Mutating an antibody Fv against a Prevotella periplasmic heavy metal sensor

Our target was a periplasmic heavy metal sensor from Prevotella: MKRYLIILLLFGASSLVTFAQRHHGKHDFDPAKFKAEMEQFITTEACLTPQEASQFFPLFNEMLRKERALFDQISTLQRVKPATEQGCAEAVRTRDMIEIQIKELQQQYHNRFLKLLPACKVYDALRAQHRFHRQMFKREVCKNRK

We started from this Fv, with its heavy chain (HC) and light chain (LC) each numbered sequentially: VH: QVQLQESGPGLVAPSQSLSITCTVSGFSLTSKEVNWVRQPPGKGLEWLGMIFRDGGASYNSALKSRLSISKDNSKSQVFLKMNSLHTDDTARYYCARLELMILAYWGQGTTLTVSS VL: DIVLTQSPASLSASVGETVTITCRASGNVFDQLAWYQQKQGKSPQLLVYYGEFLEDGVPSRFSGSGSGTQYSLKINSLQPEDFGSYYCQHGFKFPYTFGGGTKLEIK

Folding the sequences together gives this model.
């Protein structure tokens, strides 16, 4: 329970899709269905036309693949505590560097989204992504209480 | 526009110390990491270490006892220092900027020859 | 340390052929895998990053694929300017390491 809240606070809402995908370990998780549901939700909430969606989602999914690579690196870094003071200092610096890189990656893609769509649609799309992730997070928390 | 340029002594005797300078432009050393990579003649690439934006450094463990990486943010310079040189340290030395965890921007390199 | 094993170590091919260079990692690098081209006397030039993404300005005849411990660089319709050395490199954890290289010679 508190681990999910800590991850949300540290990485923000846009990192929840990567976390949910990694930690959704049941055989009923379907990545293609999750992606389709997220795309439909964003399309509806931001009022994307078919043409806008066809330009936006390839770029958006490219961002998510790169984010996953960076989050996987952080996740692996955190599994084993280094044995030395210098190793711990290196791990802290590396984590901070990767977290900054994730935010820079997101900014690069958000700037590209602003070139493809009206700014208010980009705003609505990013807000919709956040809301979709929060809904999926709440579903997982409720499931795990059973 | 991002640029990196290495400068060094060219020729150094064995057992002496080396200092190579990487001068950068188009970005701030307070916002990006810089790496050192070397390449012996006719051979492959070897990562030497990286300096973090806060001034800490990580080193290739095989060379750690002989290496020091430091920087001067105000001069836009990164320094590679290596002591107890061997003829095996003869190589072209590159600095490269990390971007999205990849070495996207490279200097042209500077050649170091270690010879008596 | 993660060891990157490239194969083949050298390769001769004709203009117009398709060639594939492979890189095997001794441990999972989680797509933190880059490919570089290095021409004689020059610095390495980034071609592919995160295993699959093409750097801006790189011709579309280059492509990368793979995941986990197995990665490939493919060059379709080989051109005379493609000769040189090719290196894979991981940025997953310290130390960063390079593959041993592949020397591509054009017949």

Every structure and every effect on binding here was computed, and none was measured.

The first mutant, HC S58R + LC F30G, was predicted to bind better than the starting design. In CDR-H2, serine had hydrogen bonded to target E90, and the longer, positively charged arginine made a salt bridge instead. In CDR-L1, glycine removed a ring that had rested on target D72. Elsewhere, HC R53 gained a salt bridge to target E104, while LC Q32 lost its hydrogen bonds. Better charge pairing may have helped, but neither mutation was tested alone. This mutant became the reference, the design to build on and compare against.

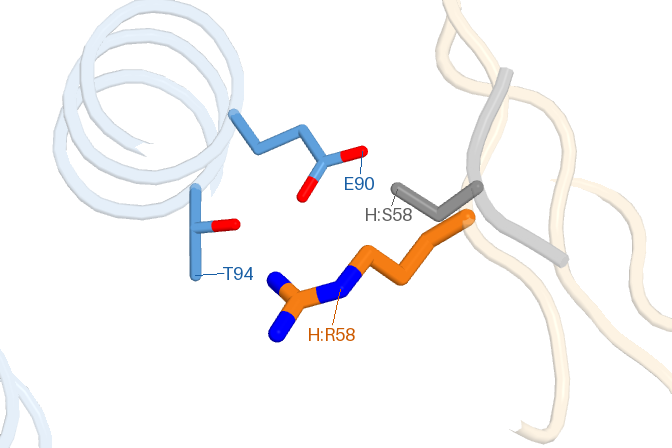
HC S58R beside target E90 and T94, with the old side chain in gray, the new one in orange and target residues in blue. Each close-up shows one of several predicted models, with close polar atoms joined by dashes; the text follows the consensus of the predictions, so the two can differ.

With HC E33D + HC D54H, predicted affinity fell sharply. In the reference, HC E33 of CDR-H1 lay against target M97, and HC D54 of CDR-H2 formed a salt bridge with target R93. The mutant could not be placed reliably, so we could only infer that shortening one acid, neutralizing the other, or both had done the damage.

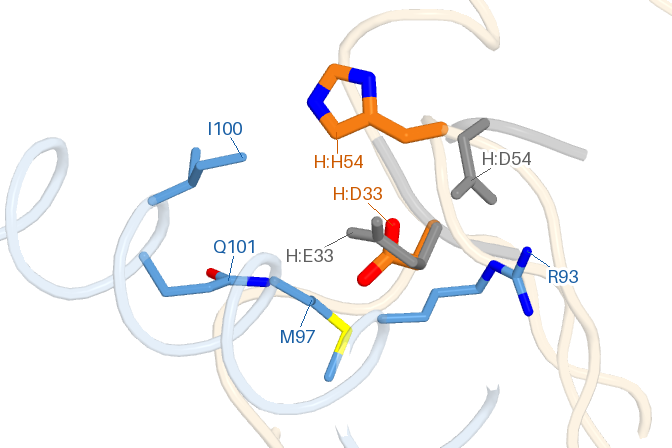
HC E33D + HC D54H laid onto the reference pose, with target R93, M97, I100 and Q101.

Next came HC E33M + HC R53F, which the calculation strongly disfavored. Phenylalanine could not keep the salt bridge from HC R53 to target E104, and methionine removed the acid beside target M97. Extra hydrophobic surface seemed a poor substitute for these charges, although there was no trustworthy structure to check.

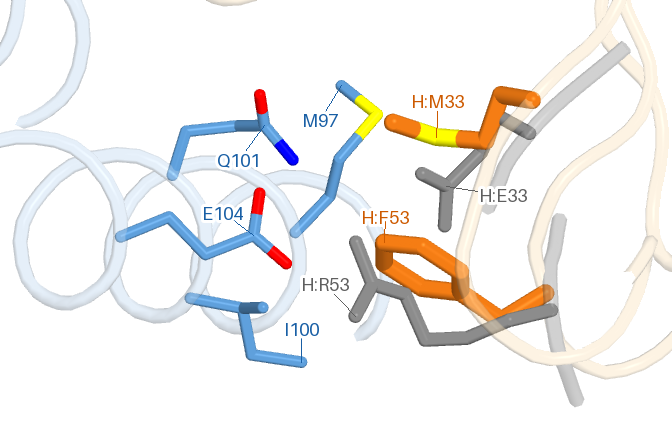
HC E33M + HC R53F with target M97, I100, Q101 and E104.

HC R53D + HC R58L made the modelled interaction much weaker. These CDR-H2 arginines had paired with target E104 and E90, respectively. The new geometry was uncertain, but leucine offered no charge, and an aspartate near target E104 could have turned attraction into repulsion.

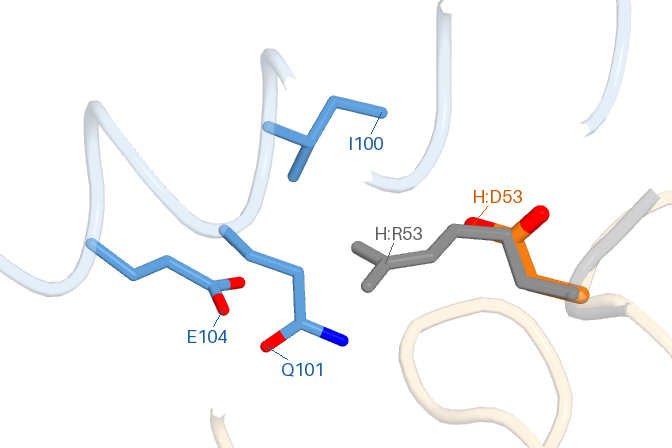
HC R53D superimposed on the reference pose, near target I100, Q101 and E104.

The mutant HC E33M + HC D54P was predicted to bind far worse. It altered the side chain against target M97 and removed the acid paired with target R93. Proline might also have distorted CDR-H2, but no dependable binding mode emerged. We kept the reference.

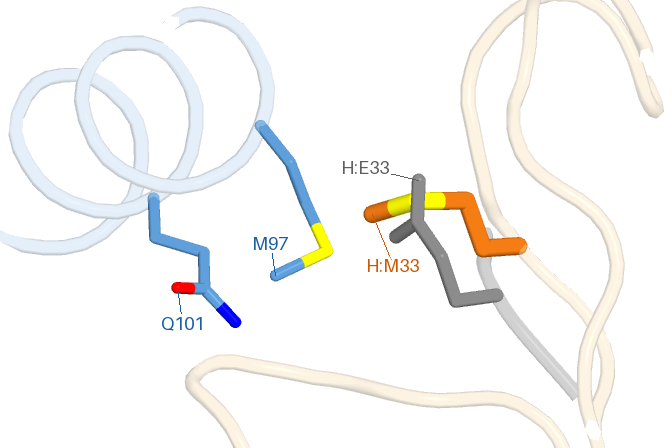
HC E33M next to target M97 and Q101.

On the light chain, LC Q32I + LC Y50F was computed to be favorable. Isoleucine in CDR-L1 leaned on target Q73, as glutamine had. In CDR-L2, the ring without its hydroxyl stayed against target K66 and also reached target L70, which HC M101 no longer contacted. The backbone of LC F92 regained a hydrogen bond to target Q73. Less polar side chains plausibly suited this stretch of helix, and both mutations went into the new reference.

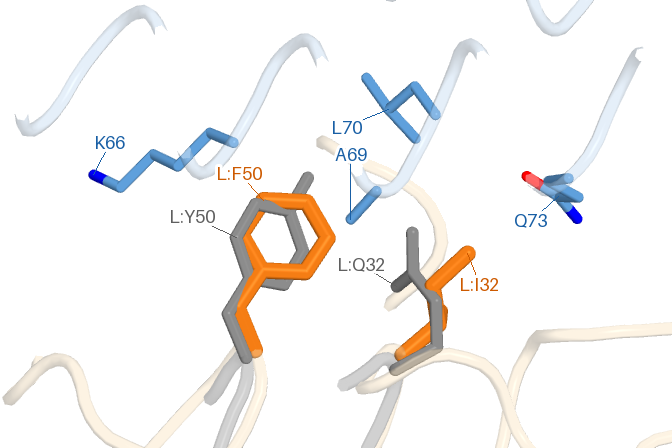
LC Q32I + LC Y50F with target K66, A69, L70 and Q73.

For HC E33T + HC F52D, the modelled interaction got weaker. The ring of HC F52, in CDR-H2, had covered target R93 and M97. Aspartate only grazed target R93, and the short threonine hardly reached target M97. The salt bridges from HC D54 to target R93 and from HC R58 to target E90 also disappeared, and new hydrogen bonds from HC R58 apparently did not compensate.

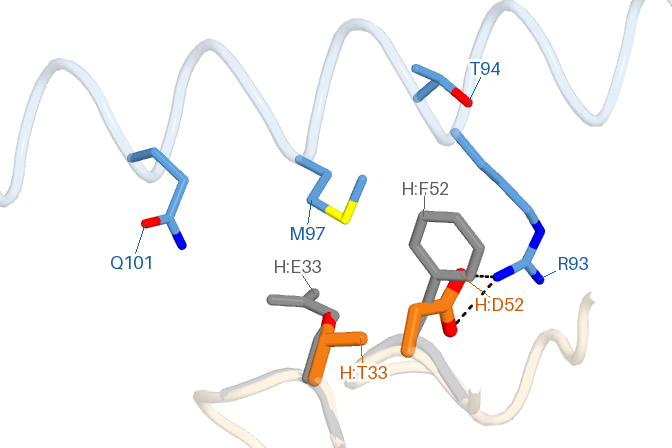
HC E33T + HC F52D among target R93, T94, M97 and Q101.

HC L98F + LC F50Y was disfavored by the calculation. In CDR-H3, phenylalanine met target M97 just as leucine had, while the restored LC tyrosine lost touch with target L70. That lost contact was the visible change, but a bulkier ring in CDR-H3 could also have fitted less comfortably.

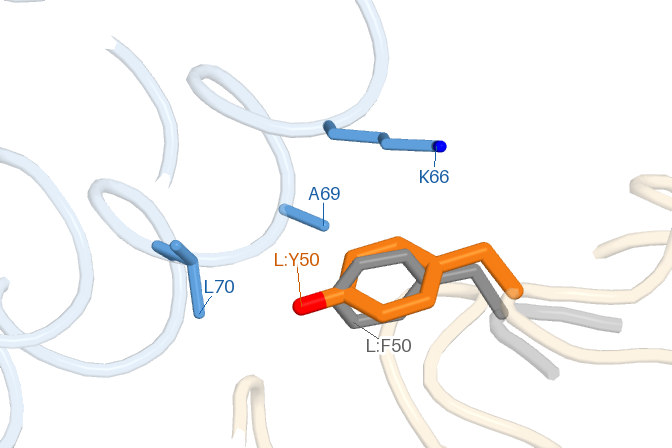
LC F50Y alongside target K66, A69 and L70.

With HC F52D + HC G56S, predicted affinity stayed about the same, and the reference stood. The ring's packing on target R93 and M97 was lost again, and serine, like glycine before it, only brushed target R93. New contacts may have made up the difference: HC E33 hydrogen bonded to target Q101, HC R58 did so to target T94, and LC F94 reached target M97. Since HC F52D was tolerated here, suspicion for the earlier loss shifted toward HC E33T, or that particular combination.

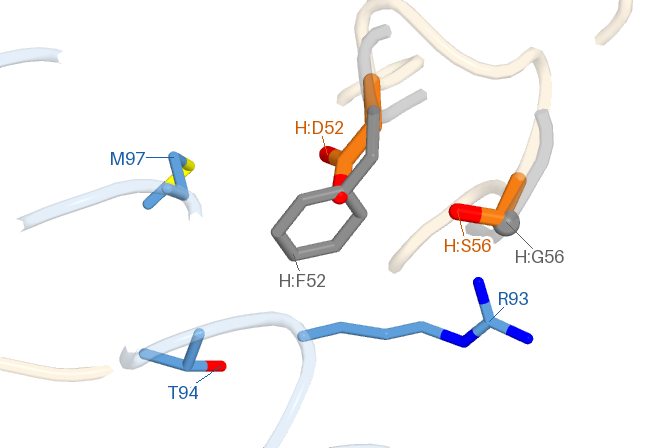
HC F52D + HC G56S with target R93, T94 and M97.

We then came to HC G56A + LC G91L, and predicted affinity rose. Alanine's methyl group in CDR-H2 settled against target R93, where glycine had scarcely reached. Leucine in CDR-L3 kept the backbone hydrogen bond to target Q73 and added no packing on the target. Meanwhile, HC F52 reached target E90, and HC M101 traded target I98 for L70. Replacing flexible glycines might have steadied the loops as well as improved the fit. The pair was carried forward as the reference.

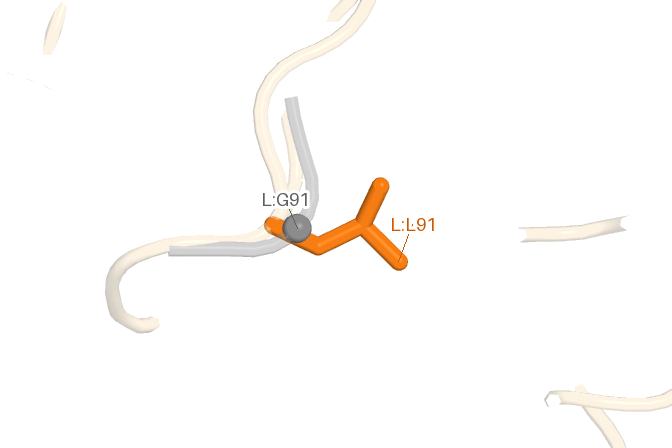
LC G91L, with no target residue close enough to be drawn.

HC R58S + LC F50Y restored two starting residues and left the modelled interaction essentially unchanged. The salt bridge to target E90 became a hydrogen bond, and the LC ring lost target L70, while HC L100 gained contacts with target Q101 and E104. Neither HC R58 nor LC F50 therefore looked essential here, which made HC L98F the likelier cause of its mutant's decline. The reference retained both residues.

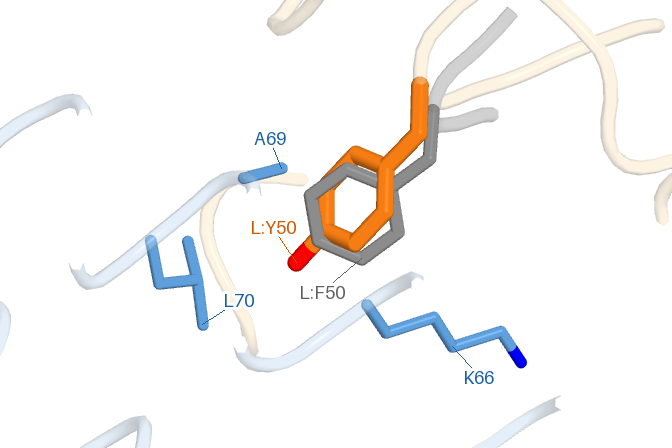
LC F50Y near target K66, A69 and L70.

HC D54Y + LC K93D was predicted to bind worse. Tyrosine still lay against target R93 but could not form the salt bridge. Aspartate in CDR-L3 made contact with target L77, a hydrophobic partner ill suited to a carboxylate, which the lysine had only skimmed. HC F52 and LC F94 also came away from target E90. Either mutation could have been responsible.

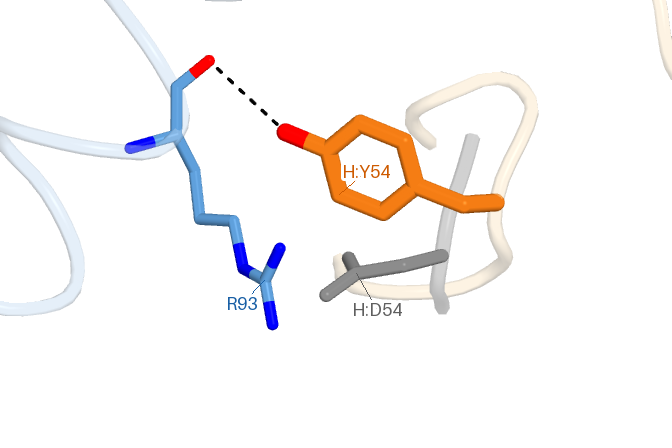
HC D54Y beside target R93.

The calculation was about neutral on HC D54E + LC F94L, and the reference stayed. Glutamate kept the charge but lost the salt bridge to target R93. In CDR-L3, leucine took over the ring's contact with target E90, and LC K93 settled against target L77. So this salt bridge could be spared, and its loss alone probably did not explain the previous mutant.

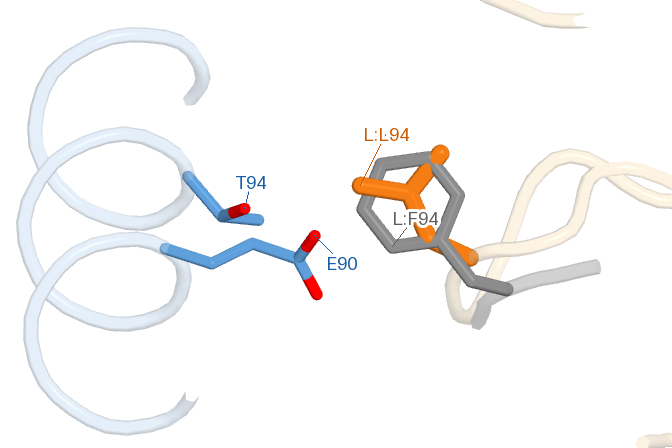
LC F94L with target E90 and T94.

With HC F52Y + LC F50D, predicted affinity fell steeply. HC F52 had nestled among target E90, R93 and M97, and LC F50 against target K66 and L70. The added hydroxyl may have crowded the first site, or aspartate may have spoiled the nonpolar packing at the second. Without a credible model of the complex, we could not tell which.

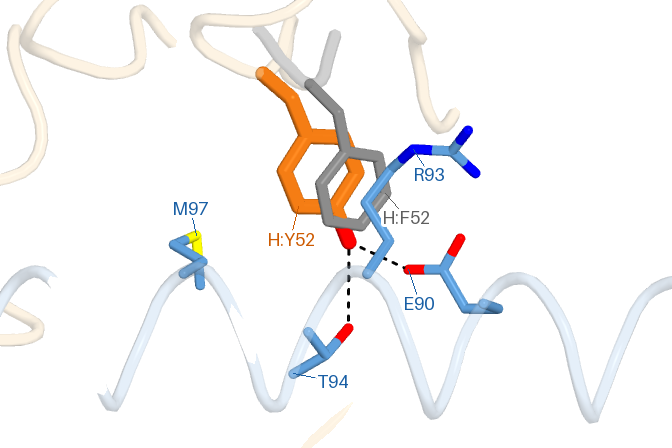
HC F52Y among target E90, R93, T94 and M97.

The best design overall thus carried HC G56A + HC S58R + LC F30G + LC Q32I + LC Y50F + LC G91L. It was predicted to bind far better than the start, with a confidently modelled interface.

Its sequence was: VH: QVQLQESGPGLVAPSQSLSITCTVSGFSLTSKEVNWVRQPPGKGLEWLGMIFRDGAARYNSALKSRLSISKDNSKSQVFLKMNSLHTDDTARYYCARLELMILAYWGQGTTLTVSS VL: DIVLTQSPASLSASVGETVTITCRASGNVGDILAWYQQKQGKSPQLLVYFGEFLEDGVPSRFSGSGSGTQYSLKINSLQPEDFGSYYCQHLFKFPYTFGGGTKLEIK

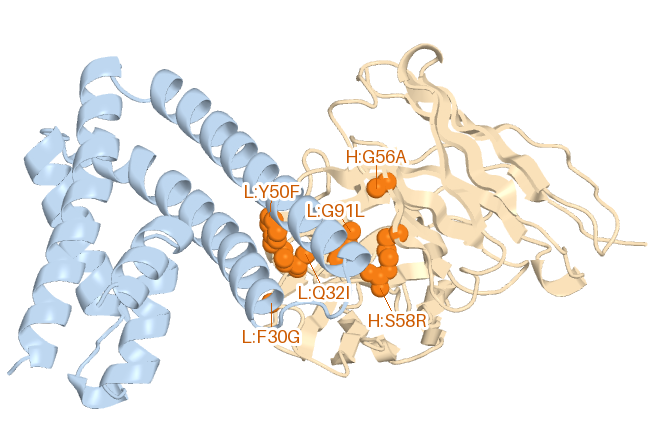
The whole final complex, with the target in pale blue, the binder in pale orange and side chains that differ from the start as orange spheres.

So what did this target want from a binder? The predictions favored a hydrophobic center with complementary charges around it. HC M50, F52, L98 and M101 gathered around target M97, together with HC E33, while HC K32, D54 and R58 paired with target E104, R93 and E90, respectively. The aromatic LC Y49, F50 and F53 covered target K66, LC E52 paired with target R65, and the CDR-L3 backbone held target Q73. Alanine at HC 56, glycine at LC 30 and aliphatic side chains at LC 32 and 91 were also favored, though each only as half of a pair.

The predictions left some latitude at HC 52, 54 and 58 and at LC 50 and 94, depending on the accompanying mutation. They favored keeping glutamate at HC 33 and arginine at HC 53, since every mutant that replaced either was disfavored. Again on paired evidence, they argued against giving up the acid at HC 54, enlarging HC L98, or putting aspartate at LC 50 or 93, beside the target's leucines.